The binder covers a mixed surface on a Bacillales L-rhamnose mutarotase: strands bearing nonpolar side chains and an arginine, a helix rich in charged residues, and loops, one with neighboring aromatic rings.

Target sequence: MNATRQTMIRTAKLQPDKVDLYQKLHDGIPDINLKHMREAGIVSLRIFREGLTLFMIVETDSALEVSDRVVARELEERWHRLTGDCFAEFWTDANEIFNFSGT

Starting nanobody: QVQLVETGGGLVQPGGSLRLSCTASGFRINWYNMNWVRQAPGKGLEWLSGIMPFISYTSYADSVKGRFTISRDNAKNTLYLQMNSLQPDDTAVYFCARAKTDRPEGRLSDFDYWGQGTQVTVSS

Computed backbone of the complex, before any changes:
């Protein structure tokens, strides 16, 4: 296990009538949610879509986590509810089945 | 190997308090939706509380809301359940579990790793 850095990949599925809404939500993601992500040690979070399938790649660094951070809990609840209502299948882990390292 | 080990169970009188711990190895708890579940004697599994990865958004079953508090210490890789105002109906084996999904309210079918459980007994 790496001491501070890790990368995770997750997949989800959207409901067919929620694709545009999901995009709109992320186009207007509030600054507070971005602050929460940054202070949690998220270095990069990217979401890709093909059809109804979403792929999320998250890189974190626990050395960057703010240990005494304050989370606006009601705003995070709202974000999770709004985005969560778009899913046919919630985020789940993808298993790594092959890894090549050139070193 | 992924492992979850619960500690802190025991015998307590009605109205008492107890703090359960769940120490994880093989992964970082900050990265996963972590949950507490209990099983009372002769009963099925009951989801109690969950904490979302990274941002620490918490959720609770109605049966424990206001009495139980989930938290975690990322430096110790440990999940906690503070239980206050315990009553005999809280007697159960308490498990921590890791979810493979980020569902805000836990679904038992989403849990891929479980601890072995710790007994909590509330009696006078």
């Amino acid at each position: 296990m790496n001491a501070t850095r890790q990368t995770m990949i997750r997949t989800a599925k959207l409901q067919p009538d929620k694709v545009d809404l999901y995009q709109k939500l992320h186009d207007g993601i509030p600054d507070i949610n971005l602050k929460h992500m940054r202070e949690a040690g998220i270095v990069s979070l990217r979401i890709f879509r093909e059809g109804l399938t979403l792929f999320m790649i998250v890189e974190t660094d626990s050395a960057l986590e703010v240990s005494d951070r304050v989370v606006a809990r009601e705003l995070e609840e709202r974000w999770h509810r709004l985005t969560g209502d778009c899913f046919a299948e919630f985020w789940t882990d993808a298993n790594e089945i092959f890894n090549f390292s050139g070193t | 190997q992924v492992q979850l080990v619960e500690t802190g169970g025991g015998l307590v009188q009605p109205g008492g308090s107890l703090r359960l711990s769940c120490t994880a190895s093989g992964f970082r708890i900050n990265w996963y939706n972590m949950n507490w579940v209990r099983q009372a004697p002769g009963k099925g599994l009951e989801w109690l509380s969950g904490i979302m990865p990274f941002i620490s958004y918490t959720s609770y079953a109605d049966s424990v809301k206001g009495r139980f508090t989930i938290s975690r210490d990322n430096a110790k890789n440990t999940l906690y359940l503070q239980m206050n105002s315990l009553q005999p109906d809280d007697t159960a084996v308490y498990f921590c579990a890791r979810a493979k999904t980020d569902r805000p309210e836990g679904r038992l079918s989403d849990f891929d790793y479980w601890g072995q459980g710790t007994q909590v007994t509330v009696s006078s």

All structures and binding outcomes here come from prediction rather than experiment. Numbering runs sequentially along each chain, not by an antibody scheme. Every replacement is in the binder, and each variant is compared with the current lead, initially the starting nanobody.

What does Tyr32 to Val do in CDR1? It is predicted to be harmless, and the lead stays. Either side chain only grazes target Arg10 and Asp93, so the ring seems to contribute little in this pose.

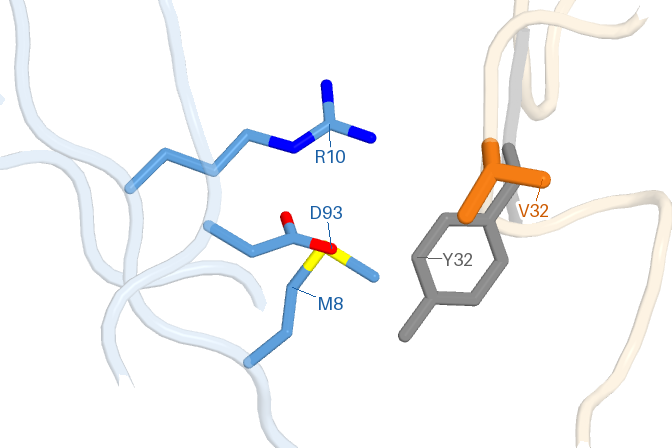
Tyr32 to Val, with the old side chain gray, the new one orange, and target Met8, Arg10 and Asp93 blue. Only one of the repeated predictions is pictured each time, with dashes for its possible hydrogen bonds; the text goes by what most predictions agree on, which may be fewer bonds.

What about Pro53 to Ala in CDR2 with Thr101 to Ser in CDR3? Predicted binding is about the same, and neither is kept. Position 53 makes no lasting contact either way. The pose shifts and Ser101 meets target Phe90, while binder Lys100 loses its backbone hydrogen bonds, so gains and losses may cancel.

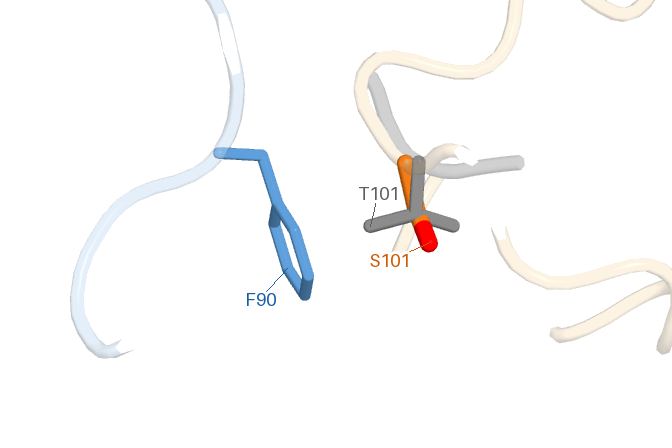
Thr101 to Ser near target Phe90, with the old binder overlaid on the new pose.

How does Tyr57 to Lys fare in CDR2? It is a poorer predicted binder. Tyrosine rests against target Glu77, and although lysine could in principle pair with that acid, the variant cannot be placed reliably, leaving the cause uncertain.

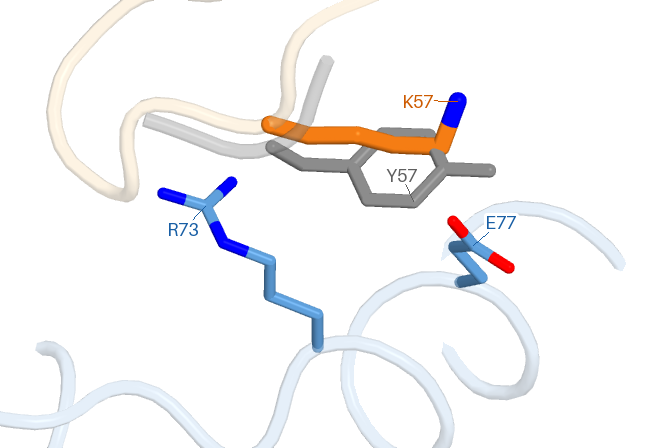
Tyr57 to Lys near target Arg73 and Glu77.

What follows from Asp102 to Gln in CDR3? It is predicted to boost binding and becomes the current lead. A salt bridge with target Arg10 gives way to packing, while the backbone hydrogen bond and packing with target Trp91 persist. A longer, neutral side chain may fit here better than a short, charged one.

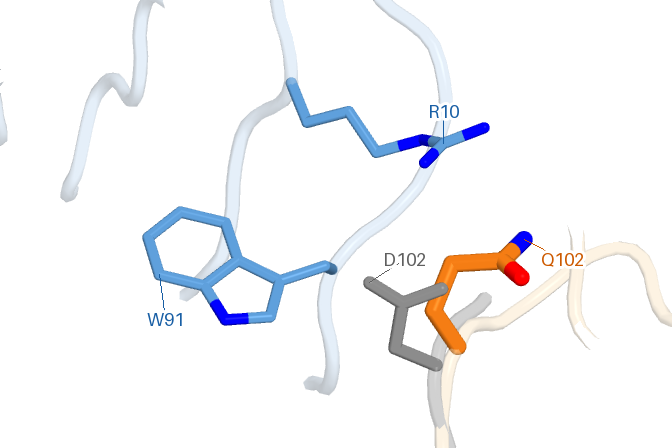
Asp102 to Gln beside target Arg10 and Trp91.

How do Pro53 to Ala and Phe54 to Trp perform in CDR2? Predicted binding is weaker. Phe54 lies against target Ile42, Val58 and Thr60, whereas tryptophan trades the Thr60 contact for target Met8. The larger ring may suit this mostly nonpolar patch less well, though its effect is not isolated.

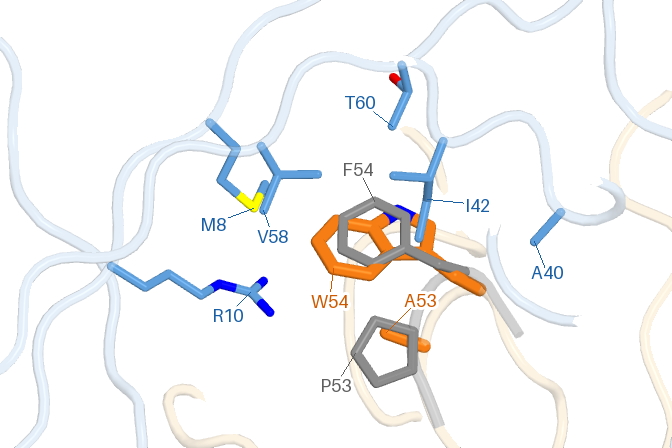
Phe54 to Trp and Pro53 to Ala near target Met8, Ile42, Val58 and Thr60.

Does Pro104 to Leu in CDR3 matter? It is predicted to be very harmful. Leucine keeps proline's contact with target His80 and adds target Glu77, but binder Trp31 and Lys100 lose hydrogen bonds. Proline's rigidity may hold the loop in a useful shape.

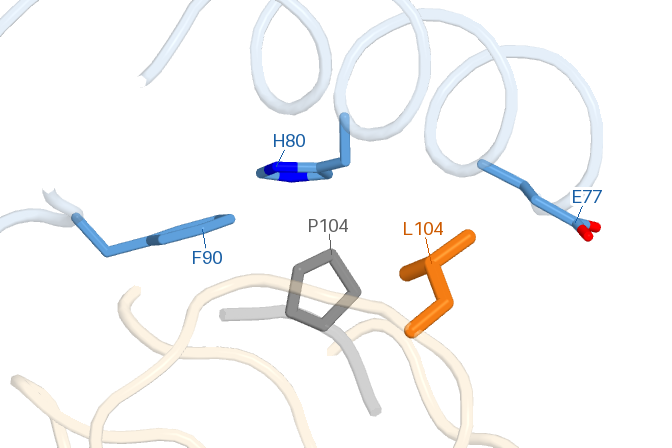
Pro104 to Leu near target Glu77, His80 and Phe90.

And Arg103 to Ile, next door? Predicted binding is far weaker. Arginine lies against target Phe90, while isoleucine merely brushes target Arg81 and Asp85. A long side chain with a flat, positive tip probably suits the aromatic ring better.

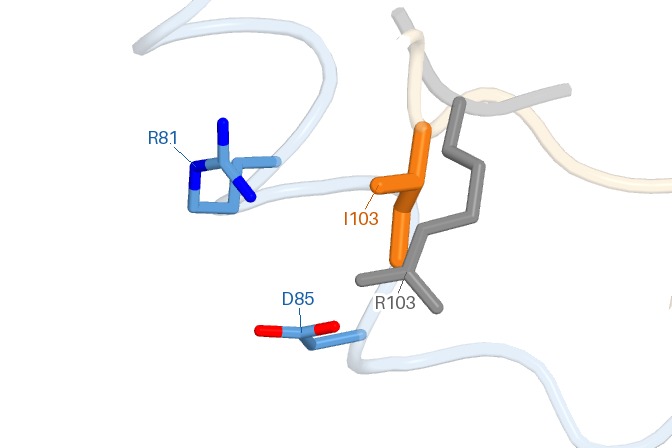
Arg103 to Ile near target Arg81 and Asp85, with the old binder overlaid on the new pose.

What happens with Trp31 to Ser in CDR1 and Thr101 to Trp? The pair is predicted to be helpful and joins the current lead. Ser31 gives up tryptophan's contacts with target Gln6, Thr7, Met8 and Thr60 but keeps the backbone hydrogen bond to target Arg10. Trp101 settles against target Phe90 and Thr92, where threonine made only glancing contact, and binder Arg28 reaches target Gln6. Either replacement could account for the gain.

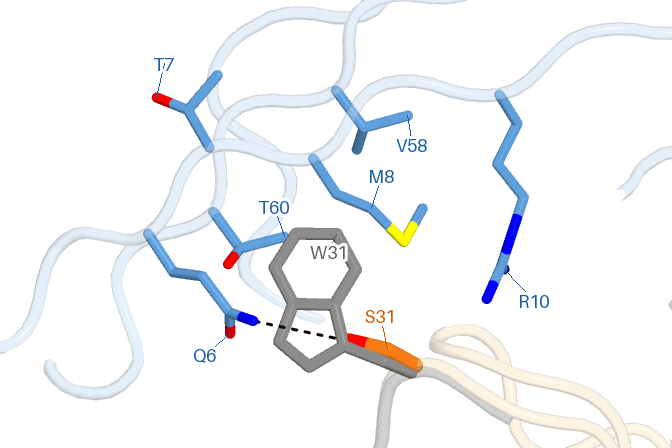
Trp31 to Ser near target Gln6, Thr7, Met8, Arg10 and Thr60.

What comes of Arg28 to Tyr in CDR1 with Pro53 to Gln? Together they are predicted to diminish binding. Tyr28 adds a hydrogen bond to the existing contact with target Gln6, and Gln53 forms one with target Arg10, while binder Lys100 loses its bond to target Thr92. These contacts do not clearly explain the decline.

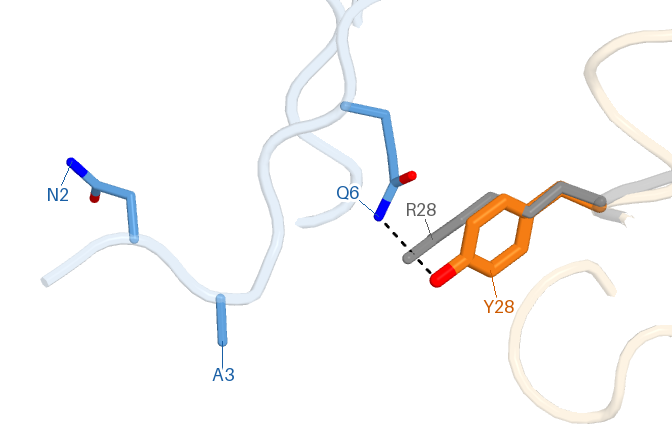
Arg28 to Tyr near target Asn2, Ala3 and Gln6.

How about Ser31 to Met with Ile55 to Ser in CDR2? This variant is a poorer predicted binder. Met31 adds packing against target Met8. Ser55 exchanges isoleucine's packing against target His36, Met37, Val71 and Glu76 for hydrogen bonds to target Glu76 and His80. Binder Phe54 and Ser56 also lose their bonds to target Arg69, but neither replacement can be blamed alone.

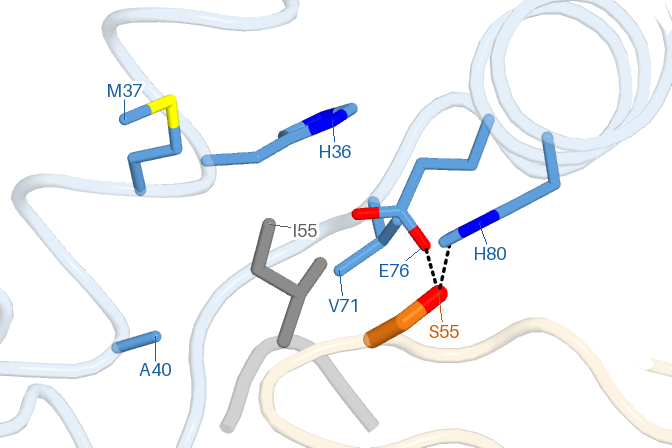
Ile55 to Ser near target His36, Met37, Val71, Glu76 and His80.

What do Tyr32 to Phe and Phe54 to Val do together? They are predicted to diminish binding sharply. In the current lead, Tyr32 hydrogen-bonds to target Asp93, which phenylalanine's side chain cannot do. Val54 touches target Met8 and Ile42 but loses target Val58 and Thr60, perhaps being too small to span the patch.

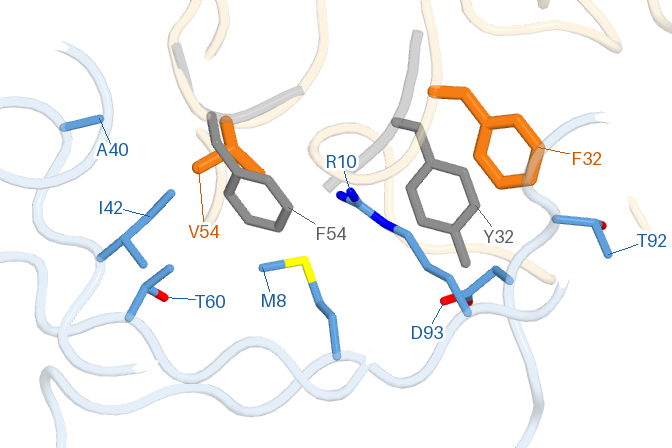
Phe54 to Val and Tyr32 to Phe near target Met8, Ile42, Thr60 and Asp93.

Where does Phe54 to Met with Gln102 to Tyr stand? It is a much poorer predicted binder. Met54 gains target Met8 but leaves target Ile42 and Thr60. Tyr102 loses glutamine's contacts with target Arg10 and Trp91, including the backbone pairing. The pose shifts, plausibly because both loops are disturbed.

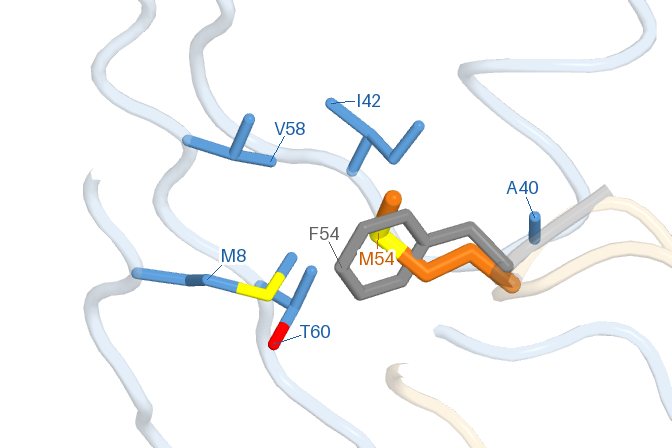
Phe54 to Met near target Met8, Ile42, Val58 and Thr60.

What is the effect of Ile55 to Thr with Thr58 to His in CDR2? The combination is predicted to be harmful. Thr55 gains a hydrogen bond to target Glu76 but no longer reaches target Val71. His58 keeps the backbone bond to target Arg73 and loses the side-chain bond, which may depend on threonine's hydroxyl.

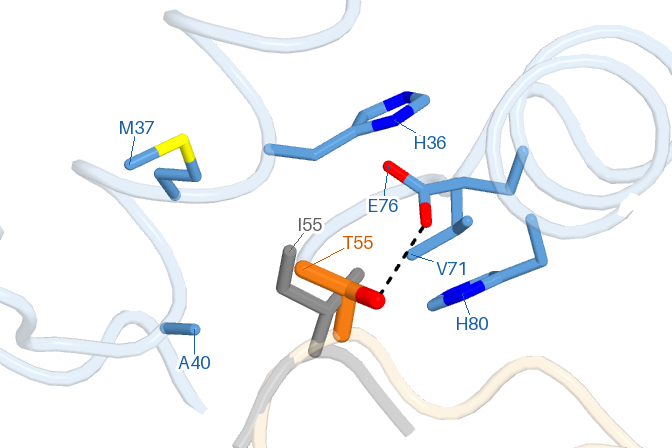
Ile55 to Thr near target His36, Met37, Val71 and Glu76.

How does Arg28 to Leu fare alongside Tyr32 to Val? Predicted binding is much weaker. Leu28 scarcely reaches target Gln6, and Val32 loses the hydrogen bond and packing with target Asp93. Val32 was tolerated earlier, so either losing Arg28 is costly or Tyr32 matters more once it engages the target.

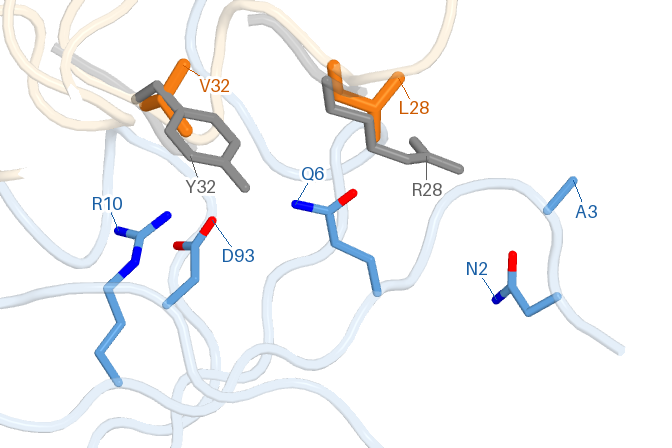
Tyr32 to Val and Arg28 to Leu near target Gln6, Arg10 and Asp93.

What about Lys100 to Gln in CDR3? It is predicted to be very harmful. Glutamine lies against target Trp91 and Thr92 but loses lysine's backbone hydrogen bond to the latter. Binder Trp101 and Gln102 also shed contacts, suggesting that lysine helps position this stretch of loop.

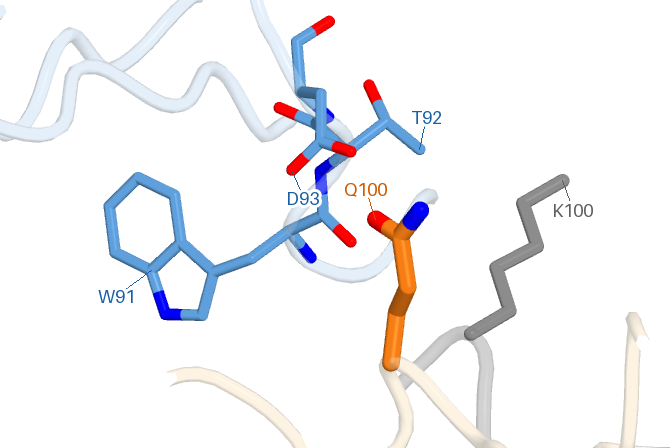
Lys100 to Gln near target Trp91, Thr92 and Asp93, with the old binder overlaid on the new pose.

What results from Arg28 to Glu with Trp101 to Ser? The variant is a far poorer predicted binder. Glu28 still contacts target Gln6, while Ser101 loses the packing against target Phe90 and Thr92. Since serine was tolerated at 101 earlier, the charge reversal may contribute, though the effects cannot be separated.

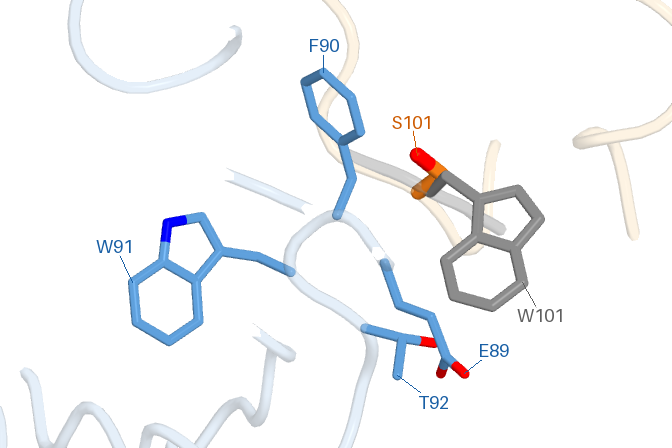
Trp101 to Ser near target Phe90, Trp91 and Thr92.

And Ile55 to Ser with Trp101 to Thr? Predicted binding is stronger, making this the current lead. Of the former packing partners, Ser55 keeps only target Glu76 and Thr101 only target Thr92. Elsewhere, binder Arg28 leaves target Gln6 for a salt bridge with target Glu65, and binder Asn30 hydrogen-bonds to target Glu65 and the backbone of target Ala40. The smaller side chains may let CDR1 settle differently, but Ser55 also appeared in a poorer variant, so context seems to matter.

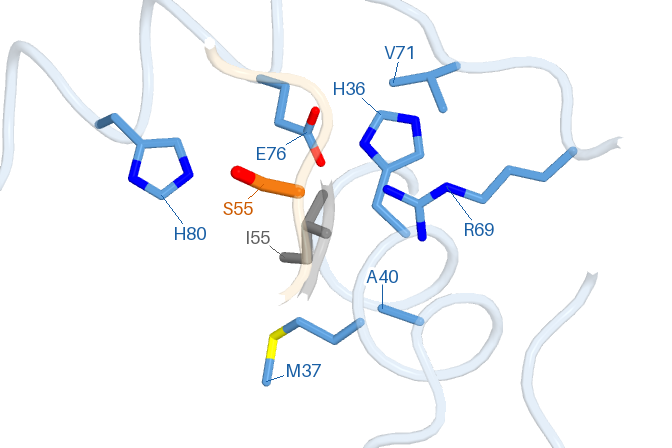
Ile55 to Ser near target His36, Met37, Arg69, Val71 and Glu76.

This last variant is the best overall, a far better predicted binder than the start, with a confidently modelled interface. It carries Trp31 to Ser, Ile55 to Ser and Asp102 to Gln, with position 101 back at threonine.

Final sequence: QVQLVETGGGLVQPGGSLRLSCTASGFRINSYNMNWVRQAPGKGLEWLSGIMPFSSYTSYADSVKGRFTISRDNAKNTLYLQMNSLQPDDTAVYFCARAKTQRPEGRLSDFDYWGQGTQVTVSS

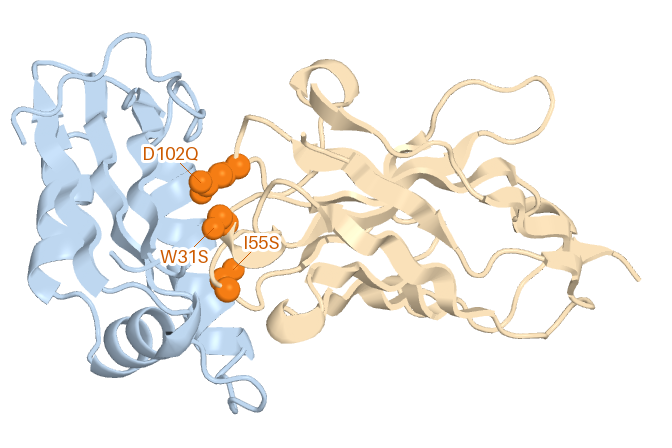
The final complex, with the target pale blue, the binder pale orange and side chains that differ from the start as orange spheres.

For this target, the predictions favor a CDR3 that pairs its backbone with target Trp91 and Asp93, using Lys100 and a neutral Gln102, with long Arg103 and rigid Pro104 against target Phe90. In CDR2, they favor a phenylalanine-sized ring at 54 on the patch around target Ile42, aromatic Tyr57 against target Glu77 and His80, and the Thr58 hydroxyl toward target Arg73. In CDR1, the preferred arrangement has positive Arg28 and polar Asn30 facing target Glu65, and Tyr32 beside target Asp93. Small hydroxyl-bearing residues at binder positions 31, 55 and 101 do well in combination.

The clearest replacements to avoid are Lys57, Gln100, Ile103 and Leu104, each predicted to be harmful alone. Every variant replacing Arg28 or Phe54 also fares worse, though always with a second replacement. An added contact is no guarantee of stronger predicted binding, especially when existing backbone hydrogen bonds are lost.